# Nanobody design against a DUF1439 domain-containing protein

The target was a DUF1439 domain-containing protein from Pseudomonadota.

Target sequence: MTSSKLHPARRTALRLTAAALGACLLSSCASVLGPRQVELPLHKLQSSLDKRFPINERLLDIFDVQLTRPQLSLVPDQDRVALAVDASVAPPFARAWAGNVAFSGRLYIDPGRAAVMMAEPRVDRLQLGNPDAERQLTRVANTLIDTVARDMPVYAFDQSDLRYAGVQFVPTRIQTTRTGLLVTLEPAK

Starting nanobody (VHH), numbered sequentially along the chain: QVQLVESGGGLVQAGDSLRLSCAASGRTSRILLMAWFRQAPGKEREFVAAIVWSGSITYYADSVRGRFTISKDNAKNTVNLRMNSLKSEDTAIYYCAAVVPPAGFLLSPRRFKDYWGQGTQVTVSS

Predicted structure:
């Protein structure tokens, strides 16, 4: 019998609830409560991200912002993730802007916050159809993304989803692979 | 939360200058941009000027370009609007606004947040 929860981030969630259960099912739970590794597959990350799009926001009651077509990719062994989105901005005081934005960052785990964090964020590409404007705006965007990403989790684990057999687990390490994110869970003291 | 308090409004004559200030307090470290809007009686609220906080890039509505200047003071977390060559058409309630990006960025259900001040009246008589 294959539990539908072995790849339980299946199409519905990016939570690591299945990671704890999957480790138990895969390892023949015989009272082993040491560190465990679980994979968060890229295609499941992409599917979950797809469900959040299109993102339609109206900022300050006048800026219509639309983000669509997210495309996620990983840089193996460098713990970096890249995301490209199509973006449009329709300000009332200027011509509407449409283009493609690609940004990336290095992922790490903050065990105390049980969160995936981003370090060294940067805007890698801003395509507006005007190369001179793109270079200038990319520098400004990189200043802004550093401000935005500081002290901001990319993904926060639900603490209740990391409990198994009465033991609280915490994520401690993350590594990019060719196929996804490998997350190390350790028992909390 | 971010709180915004405008000051500097008042009654002036056409051709005069006036300086509005907007003080931001609270959790201000994540402000992405700040802006001034205005609303004249019987009209919709309209954009006046904006400044991108970290890069100091500015934008102006066509109706105020060349007459108004937006600036920021990082040490005081304030944004100023210097208004020169005022016209009767500039009579309005002026609002300060700020945009804060979501915590948890792209994989979070949280949204961008807009914060607005209570406004300050500017009246330009001819």
């Amino acid at each position: 019998m294959t539990s539908s929860k072995l790849h339980p981030a299946r199409r519905t969630a990016l939570r690591l609830t299945a990671a704890a259960l999957g480790a138990c099912l895969l390892s023949s739970c015989a009272s082993v409560l040491g560190p465990r590794q679980v994979e968060l597959p890229l295609h499941k990350l992409q599917s979950s991200l797809d469900k959040r799009f299109p993102i339609n926001e109206r900022l300050l009651d006048i800026f219509d912002v639309q983000l669509t077509r997210p495309q996620l990719s990983l840089v193996p062994d460098q713990d970096r993730v890249a995301l490209a989105v199509d973006a449009s901005v329709a300000p009332p005081f200027a011509r509407a802007w449409a283009g493609n934005v690609a940004f990336s960052g290095r992922l790490y785990i903050d065990p105390g916050r049980a969160a995936v964090m981003m370090a060294e964020p940067r805007v890698d590409r801003l395509q507006l159809g005007n190369p001179d404007a793109e270079r200038q705006l990319t520098r400004v965007a990189n200043t802004l993304i550093d401000t935005v990403a500081r002290d901001m989790p990319v993904y926060a684990f639900d603490q209740s989803d990391l409990r198994y057999a009465g033991v609280q687990f915490v994520p401690t390490r993350i590594q990019t692979t060719r196929t996804g994110l490998l997350v190390t869970l350790e028992p909390a003291k | 939360q971010v709180q915004l308090v405008e000051s500097g409004g008042g009654l002036v004559q056409a051709g005069d200058s006036l300086r509005l200030s907007c003080a931001a307090s609270g959790r201000t470290s994540r402000i992405l941009l700040m802006a001034w809007f205005r609303q004249a009686p019987g009209k919709e609220r309209e954009f006046v000027a904006a400044i991108v906080w970290s890069g100091s890039i500015t934008y102006y509505a066509d109706s105020v370009r060349g007459r108004f200047t937006i600036s920021k003071d990082n040490a005081k977390n304030t944004v100023n609007l210097r208004m020169n060559s005022l016209k009767s058409e500039d009579t309005a309630i002026y609002y300060c606004a700020a945009v804060v990006p979501p915590a948890g960025f792209l994989l979070s259900p949280r949204r961008f947040k807009d914060y607005w001040g209570q406004g300050t009246q500017v009246t330009v008589s001819s």

All structures, and every verdict on whether a swap helped, hurt or preserved binding, came from computation rather than measurement.

## Step 1: p.Phe112Arg

The CDR3 swap p.Phe112Arg outperformed the starting design in silico and became the incumbent. Phe112 had only rested against target Leu59. Arginine kept that contact and added a salt bridge to Glu57 and a hydrogen bond to the Arg58 backbone, while binder Arg111 lost its own bridge to Glu57. A long stem with a charged tip probably suited this strand, which offered both nonpolar and polar partners.

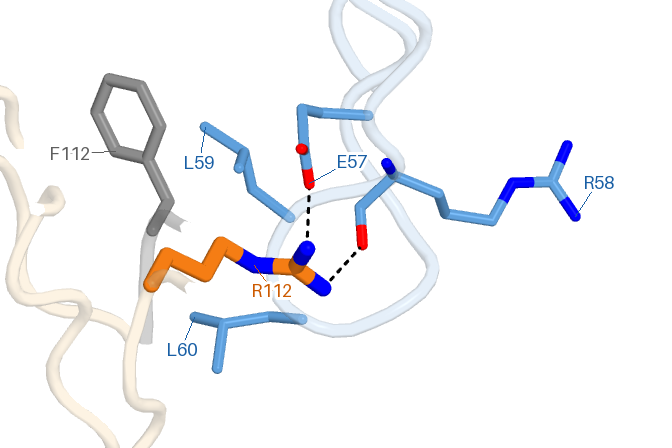
The p.Phe112Arg swap, with the old side chain in gray, the new one in orange and target Glu57, Arg58, Leu59 and Leu60 in blue. In every panel, a dashed line is a polar contact in that particular model; the text goes by what most predictions agree on, which may be fewer bonds.

## Step 2: p.Ile57Asn + p.Ser108Leu

Computed binding went down with p.Ile57Asn + p.Ser108Leu, and the incumbent stayed. In CDR2, Ile57 had leaned on target Val140, which asparagine only grazed. In CDR3, Ser108 had brushed target Arg52, whereas leucine made a backbone hydrogen bond there and lay along Pro153 to Ala156. Lost hydrophobic contact with the Val140 helix may have outweighed these additions.

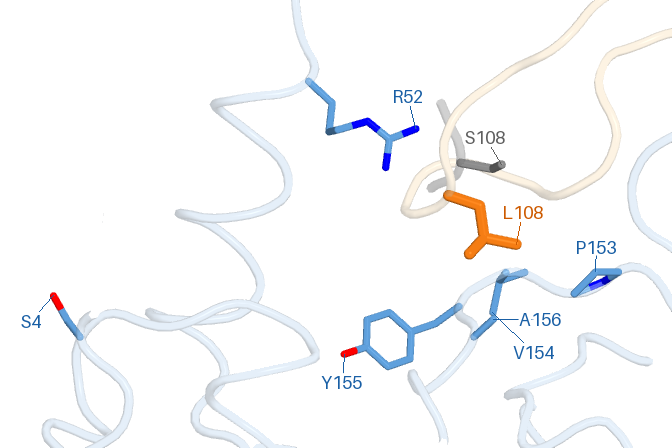
The p.Ser108Leu swap with target Arg52 and Pro153 to Ala156.

## Step 3: p.Ala50Leu + p.Pro109Val

The pair p.Ala50Leu + p.Pro109Val scored far below the incumbent and was dropped. The variant could not be placed reliably on the target. Ala50 in CDR2 had lightly touched target Phe63, while Pro109 in CDR3 had no consistent contact. Leucine may have crowded Phe63, or losing proline may have loosened the loop.

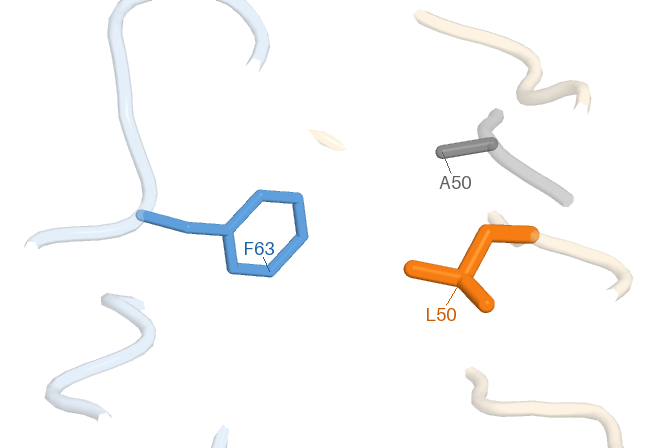
The p.Ala50Leu swap with target Phe63.

## Step 4: p.Tyr59Phe + p.Ala97Val

The predicted effect of p.Tyr59Phe + p.Ala97Val was negative, so neither swap was kept. Tyr59 in CDR2 had spanned target Phe63, Pro91, Pro92 and Ala94; without the hydroxyl, phenylalanine no longer reached Pro92. Valine at CDR3 position 97 met target Leu60, as alanine had. Binder Val52 and Ser54 also lost target Leu144, and Val99 lost Leu59, suggesting a shift in the overall fit.

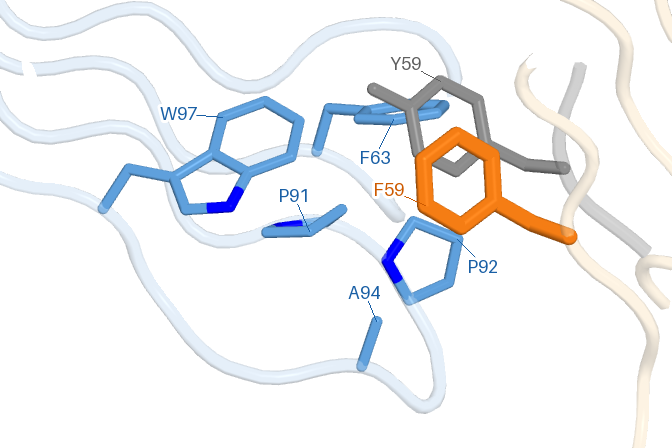
The p.Tyr59Phe swap with target Phe63, Pro91, Pro92, Ala94 and Trp97.

## Step 5: p.Ala35Val + p.Ser54Phe

Together, p.Ala35Val + p.Ser54Phe were predicted to impair binding severely and were discarded. No dependable complex emerged. Ala35 in CDR1 had just reached target Leu60, and Ser54 in CDR2 had sat against Thr143 and Leu144 on a target helix. Both replacements added bulk, so either could have caused crowding.

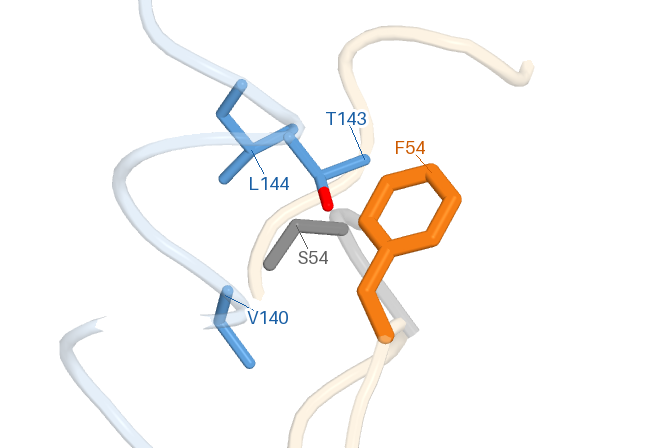
The p.Ser54Phe swap with target Val140, Thr143 and Leu144.

## Step 6: p.Phe105Ile

With p.Phe105Ile, computed binding stayed about level, and the incumbent was retained. This CDR3 side chain traded contact with target Leu67 for contact with Met152. One hydrophobic partner replaced another, which suggested that an aromatic ring was not essential here.

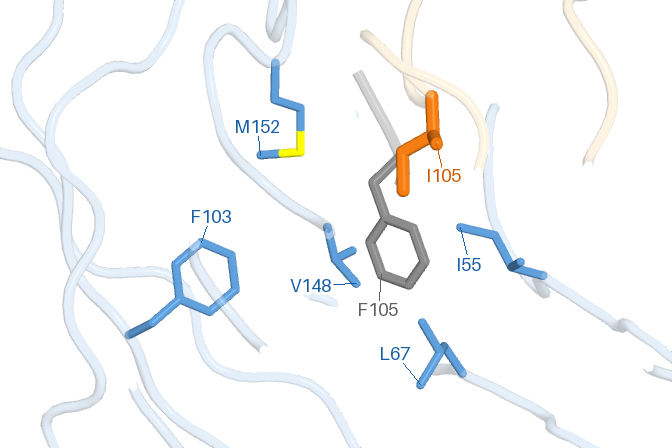
The p.Phe105Ile swap with target Ile55, Leu67, Phe103, Val148 and Met152.

## Step 7: p.Tyr59Leu + p.Phe105Leu

The variant p.Tyr59Leu + p.Phe105Leu underperformed badly in silico and was set aside. Its position on the target was too uncertain to assign contacts. Previously, binder Tyr59 had covered target Phe63, Pro91, Pro92 and Ala94, and binder Phe105 had met Leu67. Since position 105 had tolerated isoleucine, losing the broad tyrosine ring was the likelier cause, though it was not tested alone.

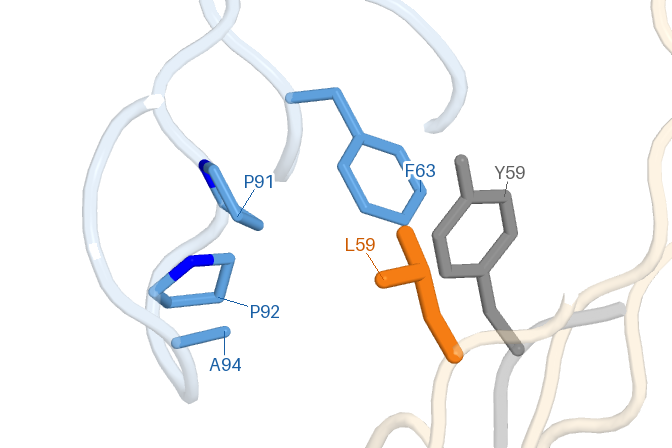
The p.Tyr59Leu swap with target Phe63, Pro91, Pro92 and Ala94.

## Step 8: p.Asp114Gly

On its own, p.Asp114Gly sent computed binding sharply down and was not adopted. Asp114 in CDR3 had rested against target Leu60, and the glycine variant yielded no trustworthy binding arrangement. Removing the side chain probably uncovered part of Leu60, and glycine's flexibility may also have unsettled the base of the loop.

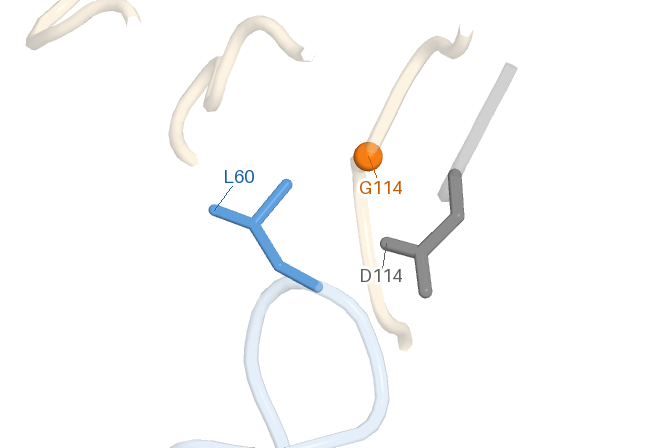
The p.Asp114Gly swap with target Leu60.

## Step 9: p.Arg112Trp

The swap p.Arg112Trp scored below the incumbent, so arginine remained. Tryptophan lay against target Glu57 and Leu59 but lost the salt bridge and the hydrogen bond to the Arg58 backbone. Elsewhere, the binder gained contact with target Thr147 while losing some with Pro92 and Leu144. Arginine had now beaten both aromatic residues, suggesting that its polar interactions mattered more than bulk.

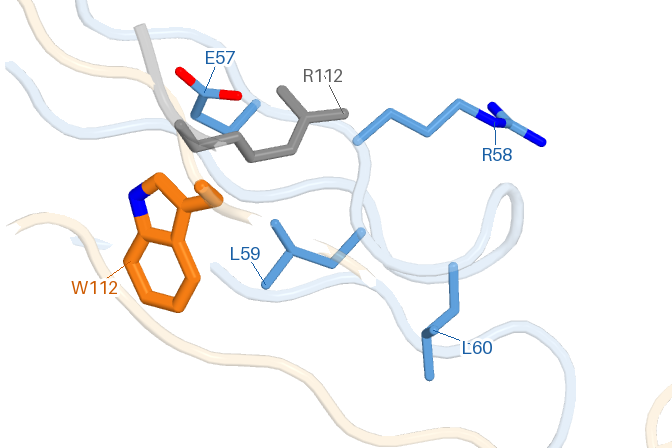
The p.Arg112Trp swap with target Glu57, Arg58, Leu59 and Leu60.

## Step 10: p.Tyr59Val + p.Pro101Ala

For p.Tyr59Val + p.Pro101Ala, the predicted effect was strongly negative, and the incumbent stood. The modelled complex was unreliable. Valine was probably too short to replace binder Tyr59 across target Phe63 and the Pro91 to Ala94 loop. Alanine also removed a rigid CDR3 proline that had contacted target Val148, so the blame could not be divided.

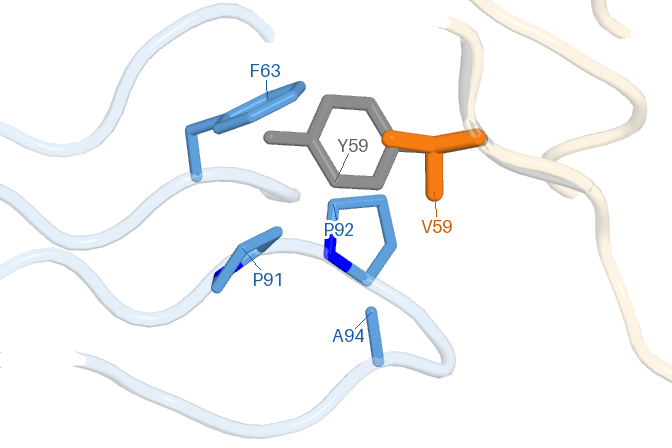
The p.Tyr59Val swap, with the variant laid onto the earlier design's pose, beside target Phe63, Pro91, Pro92 and Ala94.

## Step 11: p.Val52Ile + p.Phe105Ile

The combination p.Val52Ile + p.Phe105Ile was predicted to improve binding and became the incumbent. Ile52 in CDR2 kept valine's contact with target Leu144. Ile105 gave up Leu67 and only skimmed target Arg52, Ile55 and Met152. Binder Ile57 gained target Gln136, while Ser54 lost Leu144.

Because p.Phe105Ile alone had been neutral, the gain probably came from Ile52 or from the pairing. The extra carbon may have fitted the hydrophobic helix face more snugly, although the contacts did not establish this.

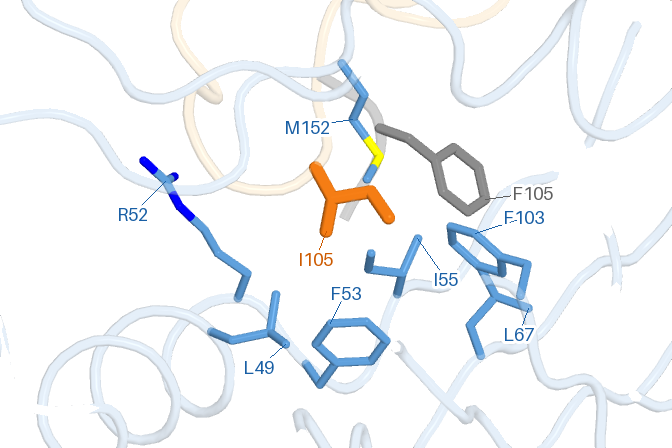
The p.Phe105Ile swap with target Leu49, Arg52, Phe53, Ile55, Leu67, Phe103 and Met152.

## Step 12: p.Ser29Gln + p.Ile57Gln

Computed binding fell steeply with p.Ser29Gln + p.Ile57Gln, and both swaps were dropped. In CDR1, Ser29 had grazed target Thr147 and Arg150, and glutamine grazed only Thr147. Gln57 loosened the contact that binder Ile57 had made with target Gln136. As in step 2, a polar residue at position 57 accompanied a decline, but these modest contact changes did not explain its size.

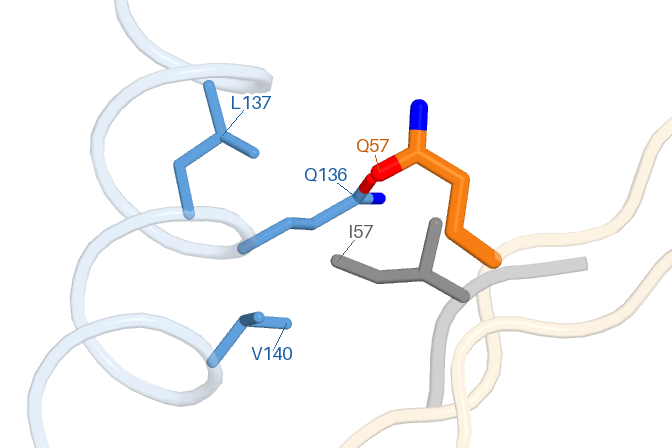
The p.Ile57Gln swap with target Gln136, Leu137 and Val140.

## Step 13: p.Ser56Lys + p.Leu107Asn

The pair p.Ser56Lys + p.Leu107Asn underperformed in silico and was not carried forward. Lys56 in CDR2 pressed against target Val140, which serine had hardly reached. In CDR3, Asn107 exchanged leucine's contact with target Pro153 for contact with Tyr155 and a hydrogen bond to the Ala156 backbone. Binder Ile57 lost target Gln136. Placing charged and polar groups against largely nonpolar surfaces may have cost more than the new bond returned.

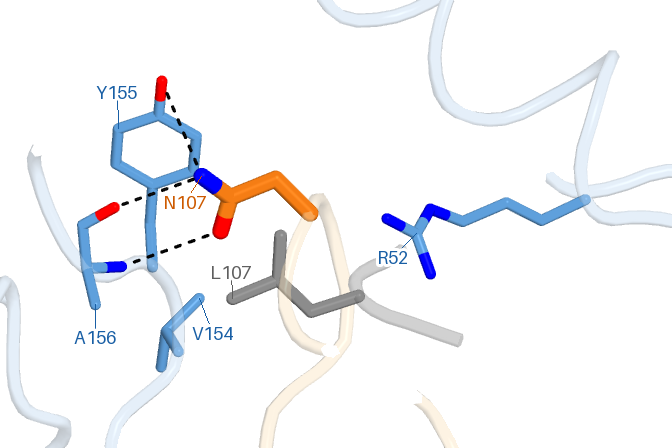
The p.Leu107Asn swap, with the old binder laid onto the new pose, beside target Arg52, Val154, Tyr155 and Ala156.

## Step 14: p.Arg30Lys + p.Ala50Ile

With p.Arg30Lys + p.Ala50Ile, the design scored far below the incumbent and was discarded. No credible placement was found. Arg30 in CDR1 had only brushed target Thr147 and Val148, and lysine preserved its charge. Binder Ala50 had been seated against target Phe63. Together with step 3, this hinted at little spare room at position 50, though neither enlargement was tested alone.

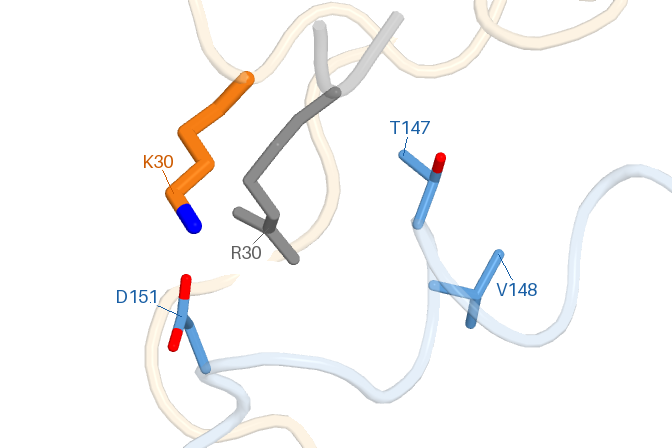
The p.Arg30Lys swap with target Thr147, Val148 and Asp151.

## Step 15: p.Ser29Leu + p.Ala103Pro

The swaps p.Ser29Leu + p.Ala103Pro were predicted to impair binding, leaving the incumbent in place. Leu29 lost serine's faint contacts with target Thr147 and Arg150. Pro103 in CDR3 just reached target Met152, where alanine had no lasting contact. Binder Asp114 even regained a hydrogen bond to the target Leu60 backbone that had been lost in step 1. The contacts offered no clear reason for the decline.

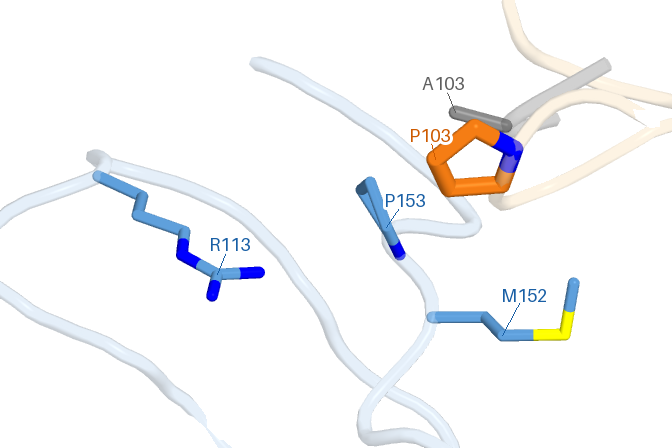
The p.Ala103Pro swap with target Arg113, Met152 and Pro153.

## Step 16: p.Gly104Ser + p.Asp114Glu

The CDR3 pair p.Gly104Ser + p.Asp114Glu scored far above the incumbent and replaced it. Gly104 had only skimmed target Met152 and Pro153; serine settled against both and hydrogen-bonded to the Pro153 backbone. Glu114 kept aspartate's contact with target Leu60 and added a hydrogen bond to its backbone. Binder Ile52 also gained target Phe63, Leu107 gained Tyr155, and Arg110 bonded to the target Arg52 backbone.

Serine may have steadied the loop, and glutamate's longer reach may have suited Leu60, but neither swap could be credited separately.

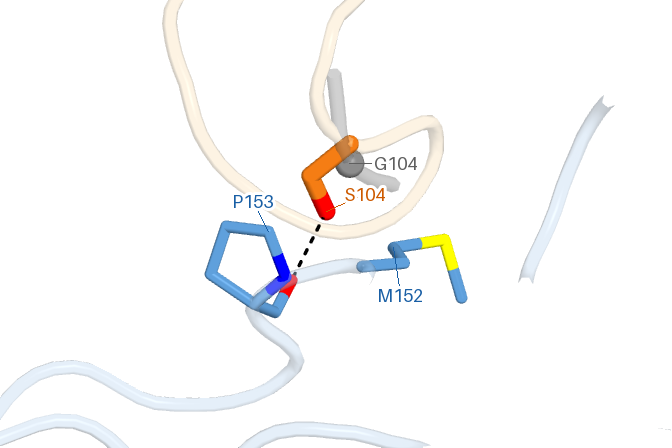
The p.Gly104Ser swap with target Met152 and Pro153.

## The final design

The step 16 design was the best overall and far outperformed the start in silico, with a confidently predicted interface. It carried p.Val52Ile + p.Gly104Ser + p.Phe105Ile + p.Phe112Arg + p.Asp114Glu.

Final sequence: QVQLVESGGGLVQAGDSLRLSCAASGRTSRILLMAWFRQAPGKEREFVAAIIWSGSITYYADSVRGRFTISKDNAKNTVNLRMNSLKSEDTAIYYCAAVVPPASILLSPRRRKEYWGQGTQVTVSS

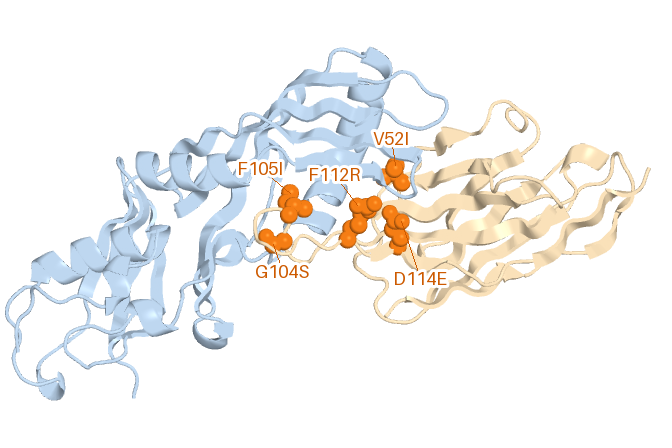
The whole final complex, with the target in pale blue, the binder in pale orange and the side chains that differ from the start as orange spheres.

## What this target wants from a binder

The predictions favored broad hydrophobic coverage. Binder Phe37, Ala97, Val99 and Trp116 surrounded target Leu60, while Phe47 and Tyr59 covered the region around Ile62, Phe63 and Pro91 to Ala94. Aliphatic side chains suited the remaining patches: binder Ile52 and Ile57 along the target helix from Gln136 to Leu144, and Ile105, Leu106 and Leu107 across Val148 to Tyr155.

Polar residues were favored where they could reach a charge or exposed backbone. The clearest case was binder Arg112 at target Glu57 and Arg58, followed by Ser104 and Glu114, as a pair, at the Pro153 and Leu60 backbones.

The predictions argued directly against aromatics at binder position 112 and glycine at 114. On the weaker evidence of paired swaps, they also disfavored replacing Tyr59, enlarging Ala50, adding bulk at 35 and 54, removing Pro101 or Pro109, and making 57 or 107 polar.